Engineer: The target is a MarR family transcriptional regulator from a Candidatus Woesearchaeota archaeon: MNTSFVLKIIKLYSTDISLAFTILEISKKSRLSYNAAHRTVQALVKQGILSIKKIGPVSQVSLVKNPTSYSYLMLANADNARDNDSLVKKIEGIWERKEDKH

The starting antibody Fv is: VH: QVQLVQSGGEVKKPGASVKVSCKASGYTSTHDPFSWVRQAPGQGLEWMGWINPVVDFRKYAQKVQGRVSMTIDTHTSTANMELRSLRSDDTAVYYCAKYILGKNSFNFFYGPDVWGQGTTVTVSS VL: DVVMTQSPLSLPVTLGQPASISCRSSQSLLSSNGNNYLSWFQQRPGQSPRRLIYKASNRDSGVPDRFSGSGSGTDFTLKISRVEAEDVGVYYCMQGLQLPFTFGGGTKVEIK

How does it sit?

Analyst: Every structure and binding change here is a computer prediction, not an observation. H: and L: mark the heavy and light chains, each numbered sequentially; unprefixed residues are the target's.

The heavy chain covers a largely hydrophobic helical surface. H:His31 hydrogen-bonds to Tyr72, H:Trp50 and H:Phe57 lie against Leu75, and H:Phe108 and H:Phe109 meet Met74. H:Lys59 forms a salt bridge with Asp79. The light chain hydrogen-bonds along Asp79, Ala81, Arg82 and Asp85, often through its backbone.

Engineer: How would you describe the impact of H:Phe106Asp, H:Phe108Val and L:Ser28Tyr on binding?

Analyst: Strongly negative, the model predicts. Position H:106 moves from Glu92 to Met74, while the smaller H:Val108 loses Met74 and only grazes Leu75. L:Tyr28 keeps the backbone bond to Arg82, but H:His31 loses Tyr72. Removing two aromatic rings probably leaves the hydrophobic surface poorly covered.

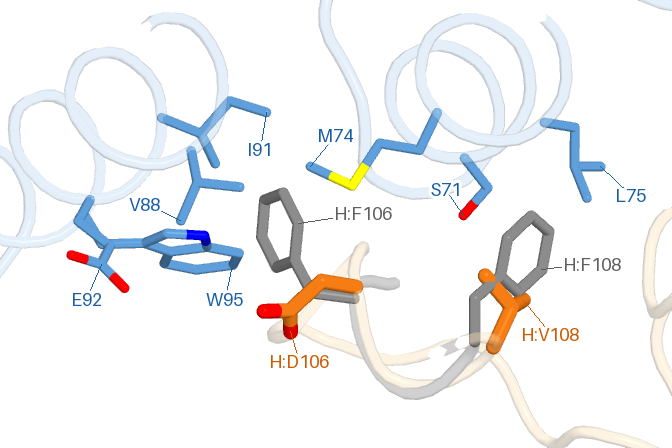
H:Phe106Asp and H:Phe108Val near Met74, Leu75 and Glu92, with old side chains gray, new ones orange and target residues blue. Only one of the repeated predictions is pictured each time, with dashes for its possible hydrogen bonds; some don't hold up in repeat predictions, and the text doesn't count them.

Engineer: In the model, do H:Asn52Arg, H:Gly102Pro, L:Tyr37Phe and L:Gln98Ser tighten or loosen the complex?

Analyst: They loosen it greatly, and no reliable pose emerges. Arginine may be too long for the place H:Asn52 occupies against Tyr72 and Leu75, and phenylalanine lacks the hydroxyl that L:Tyr37 offers Asp85.

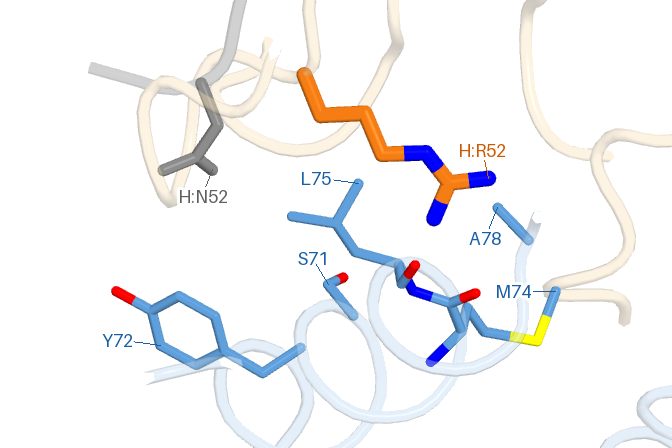
H:Asn52Arg beside Tyr72 and Leu75.

Engineer: Pick the word for predicted binding with H:Asp56Asn, H:Phe109Leu, L:Ser31Asp and L:Gln98Leu: stronger or weaker?

Analyst: Much weaker. The mutant's placement is uncertain, so I can only reason from the incumbent, our best design so far. There L:Ser31 sits near Asp85, which could repel an aspartate. The substitutions also remove the ring that touches Met74 and Ala81.

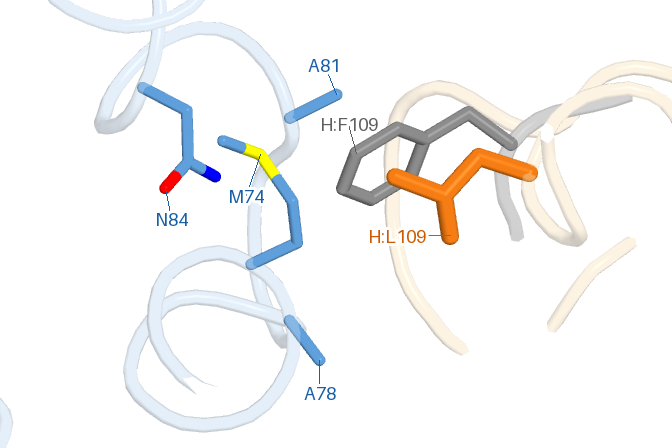
H:Phe109Leu near Met74 and Ala81, overlaid on the incumbent's pose.

Engineer: Does a mutant with H:Val55Asp, H:Gly102Leu, H:Phe109Ile and L:Leu30Gln lose or gain affinity?

Analyst: It loses a great deal of predicted affinity and has no dependable pose. H:Val55 nestles against Val6 and Tyr72, where burying a carboxylate would be costly, though any of the four substitutions could contribute.

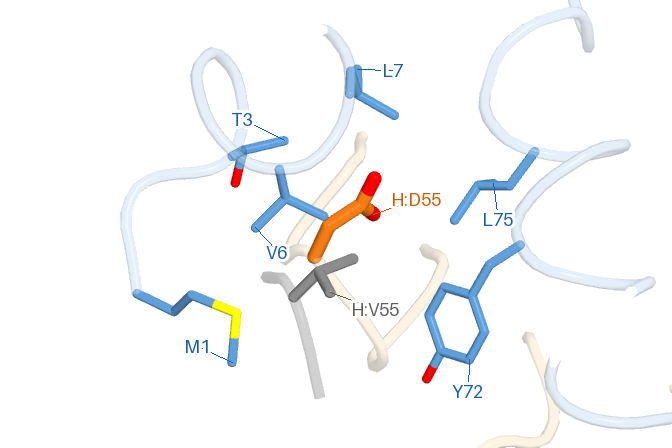
H:Val55Asp near Thr3, Val6 and Tyr72, overlaid on the incumbent's pose.

Engineer: Any binding penalty from H:Lys59Tyr, H:Phe108Ser and L:Ser31Glu?

Analyst: Yes, a large predicted penalty, with the docking unresolved. Tyrosine cannot replace the H:Lys59 salt bridge to Asp79, serine offers Met74 little hydrophobic surface, and glutamate brings negative charge near Asp85.

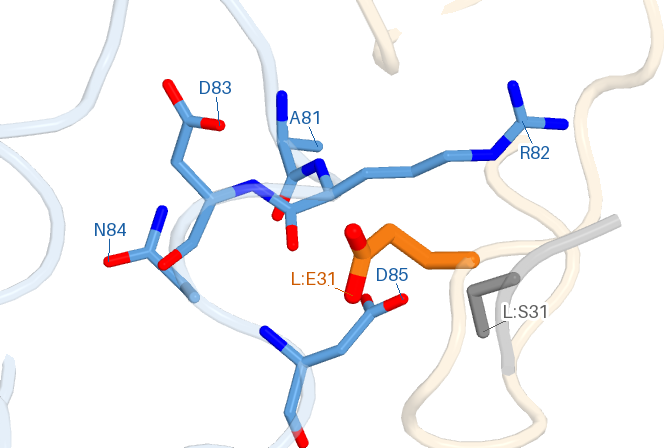
L:Ser31Glu near Arg82 and Asp85, overlaid on the incumbent's pose.

Engineer: Is the mutant with H:Asn52Val, H:Phe106Leu and L:Leu97Trp predicted to bind more strongly?

Analyst: No, far more weakly, and the model cannot place it with confidence. L:Leu97 rests against Arg82 and bonds backbone to backbone with Ala81; a bulky tryptophan might disturb that close approach.

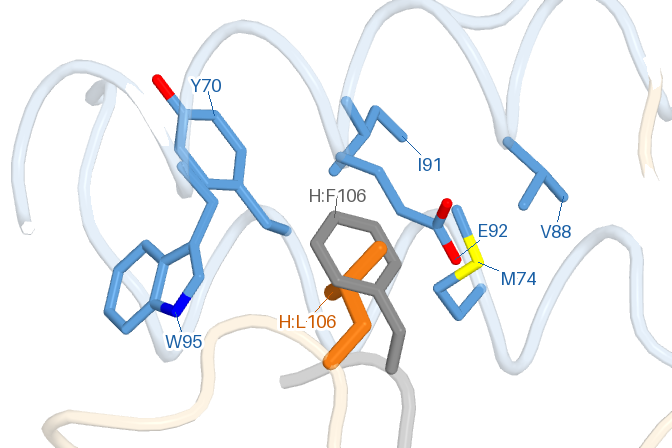
H:Phe106Leu near Met74, Glu92 and Trp95.

Engineer: What impact do H:Phe57Glu, H:Phe108Trp, L:Leu97Val and L:Leu99Lys have?

Analyst: A very negative one on computed binding, leaving no trustworthy pose. H:Phe57 covers Thr3, Leu7 and Leu75, an unlikely home for glutamate. Both light-chain leucines, which lie along the stretch from Ala78 to Arg82, are replaced too.

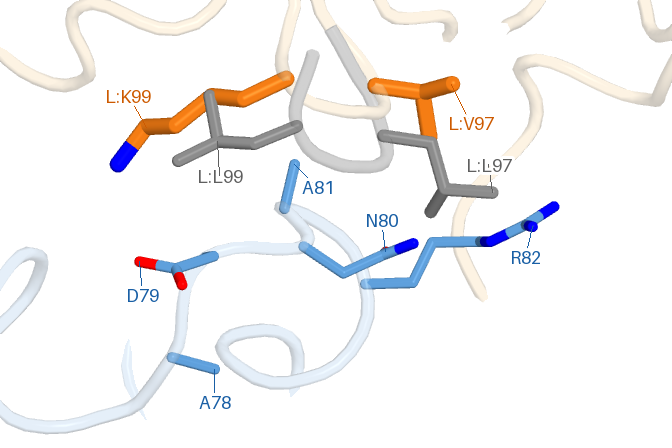
L:Leu97Val and L:Leu99Lys along Ala78 to Arg82.

Engineer: Do H:Asn52Ile, H:Phe108His, L:Ser28Pro and L:Ser31Glu tighten or loosen the modelled complex?

Analyst: They loosen it sharply, and its geometry is uncertain. Histidine is a more polar partner for Met74, and proline constrains the backbone where L:Ser28 bonds to Arg82. Either could matter.

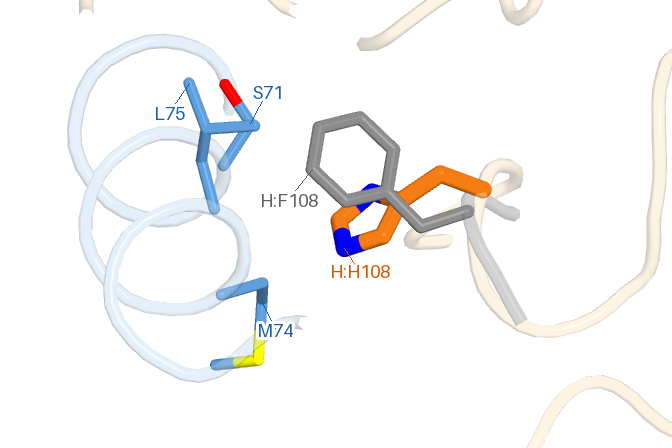
H:Phe108His near Met74 and Leu75, overlaid on the incumbent's pose.

Engineer: Stronger or weaker with H:Val54Pro, H:Phe108Glu and L:Asn35Glu?

Analyst: Far weaker in the prediction, without a settled pose. L:Asn35 hydrogen-bonds to Glu92, so glutamate there probably sets like charges together. The other new glutamate would face hydrophobic Met74, and proline may reshape the loop at Gln47 and Tyr72.

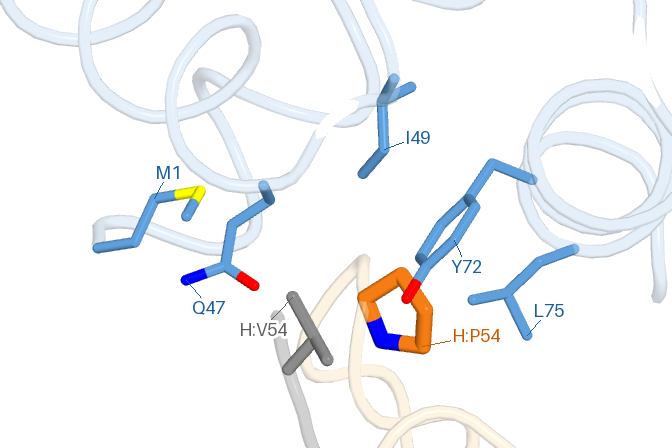
H:Val54Pro near Gln47 and Tyr72, overlaid on the incumbent's pose.

Engineer: Is affinity lost or gained with H:Phe57Trp, H:Phe108Leu, L:Ser31Arg and L:Ser32Gly?

Analyst: The model predicts a large loss. L:Arg31 gains a salt bridge to Asp85, but L:Gly32 keeps only its backbone bond there. The pose shifts, neither H:Trp57 nor H:Leu108 holds a steady contact, and H:Trp50 leaves Leu75. One new ion pair apparently cannot repay the lost packing.

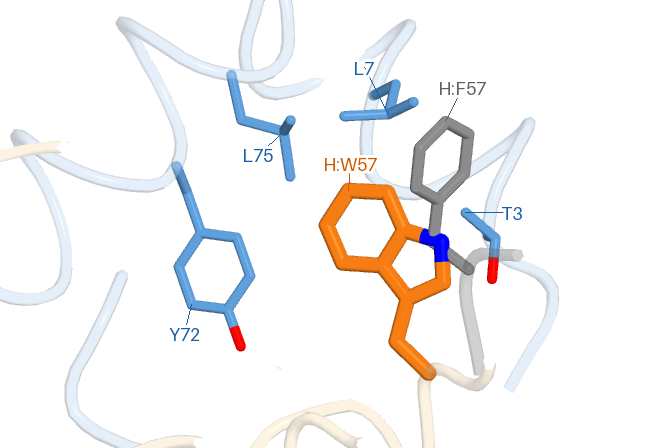
H:Phe57Trp near Thr3, Leu7 and Leu75.

Engineer: Any penalty from H:His31Leu, H:Phe109Tyr and L:Asn33Asp?

Analyst: Yes, a heavy computed penalty, and no convincing pose. Leucine's side chain cannot make the hydrogen bonds that H:His31 forms with Gln47 and Tyr72. Aspartate at L:33 would also approach the acidic Asp85.

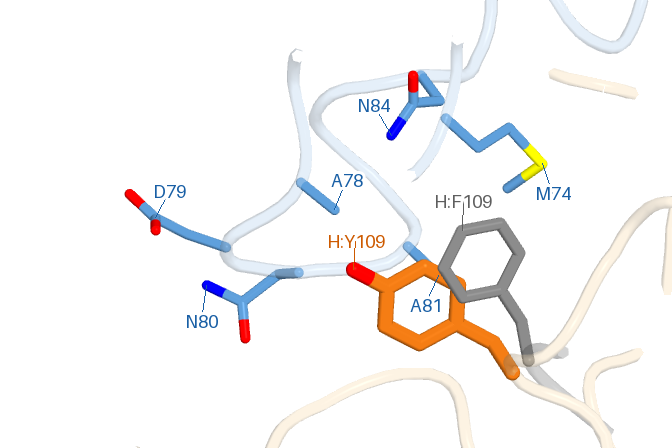
H:Phe109Tyr near Met74, Ala78 and Ala81.

Engineer: Is a mutant with H:Thr30Leu, H:Asn52Thr, H:Phe109Val and L:Ser32Val predicted to bind more strongly?

Analyst: Yes, it appears to, and it becomes the incumbent. L:Val32 trades a side-chain hydrogen bond for packing against Asp85, keeping the backbone bond. H:Thr52 retains Leu75 but loses Tyr72, H:Val109 just brushes Ala81, and H:Leu30 has no steady contact. Meanwhile H:Phe106 gains Pro67 and Tyr70, and H:Asn107 reaches Met74. The benefit may come from that repacking, but no single substitution can be credited.

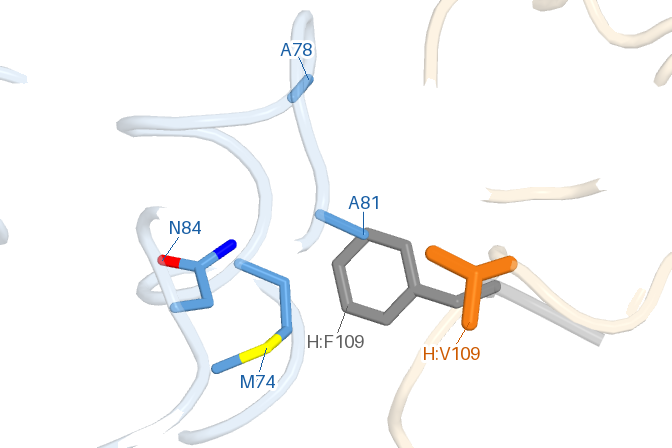
H:Phe109Val near Met74 and Ala81.

Engineer: How would you describe the impact of H:Gly102Arg, L:Val32Trp and L:Gly96Ser?

Analyst: Severely negative for predicted binding, with the pose in doubt. All three add bulk: the glycines skim the target, H:Gly102 at Pro67 and Trp95 and L:Gly96 at Ala81, while L:Val32 already touches Asp85. Crowding is plausible.

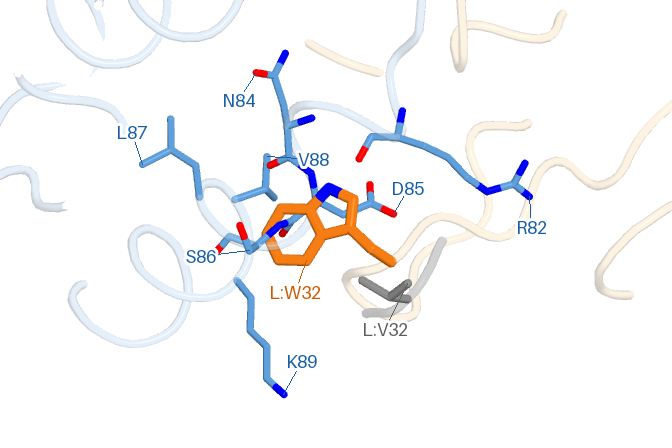
L:Val32Trp near Asp85, Val88 and Lys89, overlaid on the incumbent's pose.

Engineer: Do H:Ser29Pro, H:Asp56Tyr and H:Val109Arg tighten or loosen the modelled complex?

Analyst: They tighten it, and all three carry forward into a new incumbent. Where valine hardly reached Ala81, H:Arg109 lies against Ala78 and Ala81 and hydrogen-bonds to the backbone of Asn77 and Ala78. Carbonyls at a helix end suit a positive side chain. H:Pro29 makes no steady contact, and position H:56 still only grazes Thr3.

The pose also shifts: H:Trp50 gains Ala78, H:Phe57 gains Val6 and H:Pro53 bonds to Tyr72, while H:Phe106 leaves Tyr70 and Met74. Arginine is a plausible contributor, though it is not tested alone.

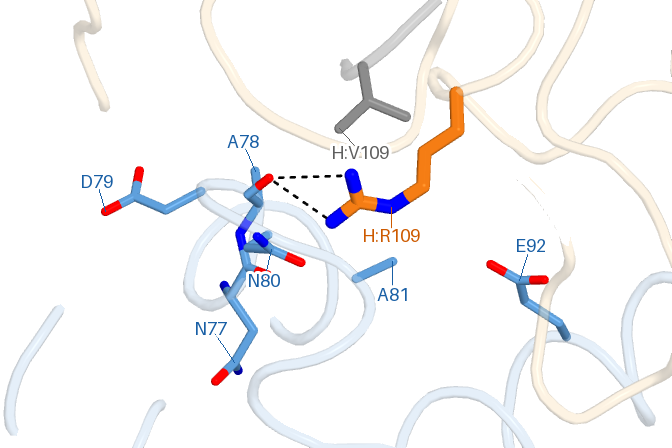
H:Val109Arg beside Asn77, Ala78 and Ala81.

Engineer: Stronger or weaker with H:Phe106Arg, H:Tyr110Ala and L:Val32Thr?

Analyst: Weaker, by prediction. H:Phe106 lies against Trp95 and Lys98, whereas arginine finds no lasting partner. L:Thr32 keeps Asp85 but loses Val88 and Lys89, and H:110 has no steady contact either way. New light-chain polar bonds to Glu92 and Glu96 seem not to compensate.

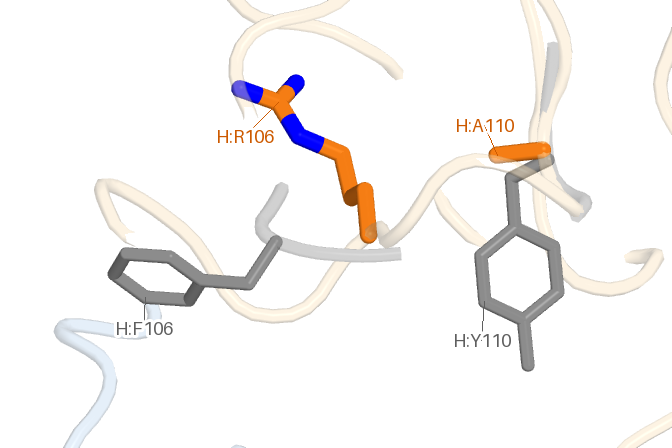
H:Phe106Arg and H:Tyr110Ala, with the incumbent overlaid on the mutant's pose and no target residue close enough to draw.

Engineer: Do H:Pro29Ser, H:Thr52Asn, H:Arg109Phe and L:Val32Ser lose or gain affinity against the incumbent?

Analyst: They lose a lot of predicted affinity. These reversions replace arginine's bonds to the target backbone with phenylalanine packing, and L:Ser32 bonds to Asp85 but gives up Val88 and Lys89. The pose shifts, and H:Phe57 loses Val6 and Ala76. This supports the four incumbent residues as a group.

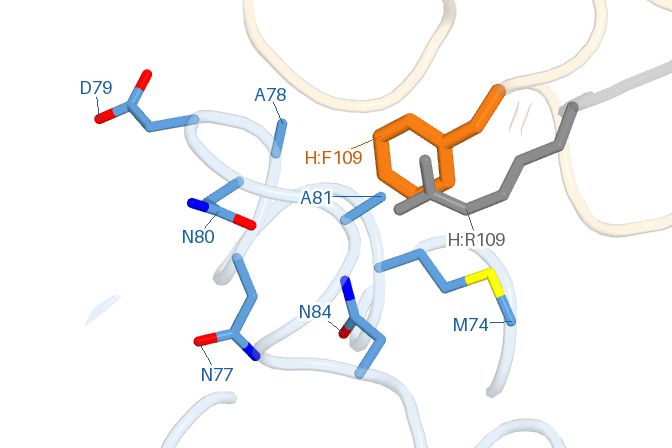
H:Arg109Phe near Met74, Ala78 and Ala81.

Engineer: Any penalty from H:Thr52Leu, H:Tyr110Lys and L:Leu99Val?

Analyst: Yes, a steep predicted one, and the binding mode is unclear. Leucine might crowd Leu75 where threonine fits, and valine branches close to the backbone that L:Leu99 uses to bond with Asp79.

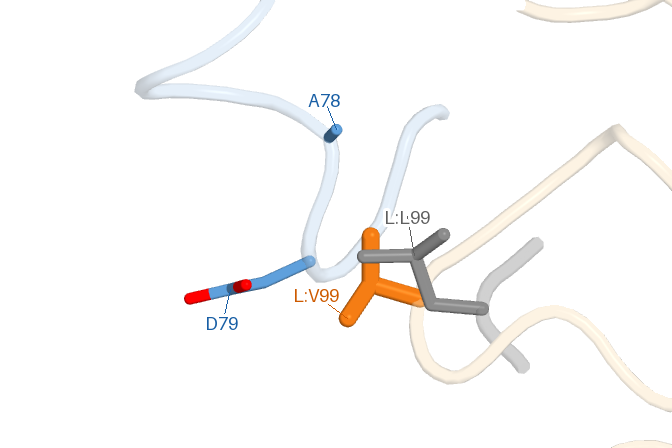
L:Leu99Val beside Ala78 and Asp79.

Engineer: Is the mutant with H:Tyr110Ser, L:Ser28Asp and L:Leu97Ser predicted to bind more strongly?

Analyst: No, much more weakly. L:Asp28 swaps a backbone bond for a salt bridge with Arg82, but L:Ser97 loses its packing there while keeping the Ala81 bond. H:Asn107 also loses Glu92 and Trp95. Neither residue at H:110 steadily touches the target, so contacts leave its role unexplained.

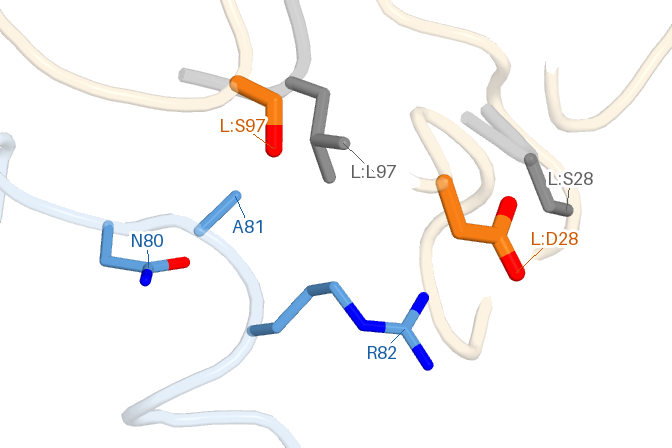
L:Leu97Ser and L:Ser28Asp near Ala81 and Arg82.

Engineer: Which design is best overall?

Analyst: The one carrying H:Ser29Pro, H:Thr30Leu, H:Asn52Thr, H:Asp56Tyr, H:Phe109Arg and L:Ser32Val. It has a confidently modelled interface and is predicted to bind far better than the start: VH: QVQLVQSGGEVKKPGASVKVSCKASGYTPLHDPFSWVRQAPGQGLEWMGWITPVVYFRKYAQKVQGRVSMTIDTHTSTANMELRSLRSDDTAVYYCAKYILGKNSFNFRYGPDVWGQGTTVTVSS VL: DVVMTQSPLSLPVTLGQPASISCRSSQSLLSVNGNNYLSWFQQRPGQSPRRLIYKASNRDSGVPDRFSGSGSGTDFTLKISRVEAEDVGVYYCMQGLQLPFTFGGGTKVEIK

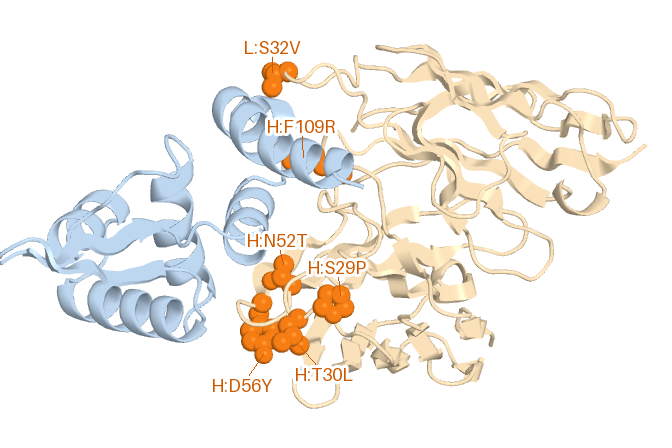
The final complex, with the target pale blue, the binder pale orange and changed side chains as orange spheres.

Engineer: What does this target want from a binder?

Analyst: Substitutions come in groups, so individual preferences are inferences. The predictions favor aromatic cover of Val6, Leu7, Met74 and Leu75 by H:Trp50, H:Phe57 and H:Phe108, and of Trp95 by H:Phe106. They favor compact threonine at H:52 and valines at H:55 and L:32, with L:Leu97 and L:Leu99 holding their backbone bonds to Ala81 and Asp79.

Polar side chains fit where they have specific partners: H:His31 with Tyr72, H:Lys59 with Asp79, L:Tyr37 with Glu92, and H:Arg109 with the Asn77 and Ala78 backbone. The predictions argue against charges on the hydrophobic patch, acids near Asp85 or Glu92, extra bulk at close approaches, and giving up packing for a single salt bridge.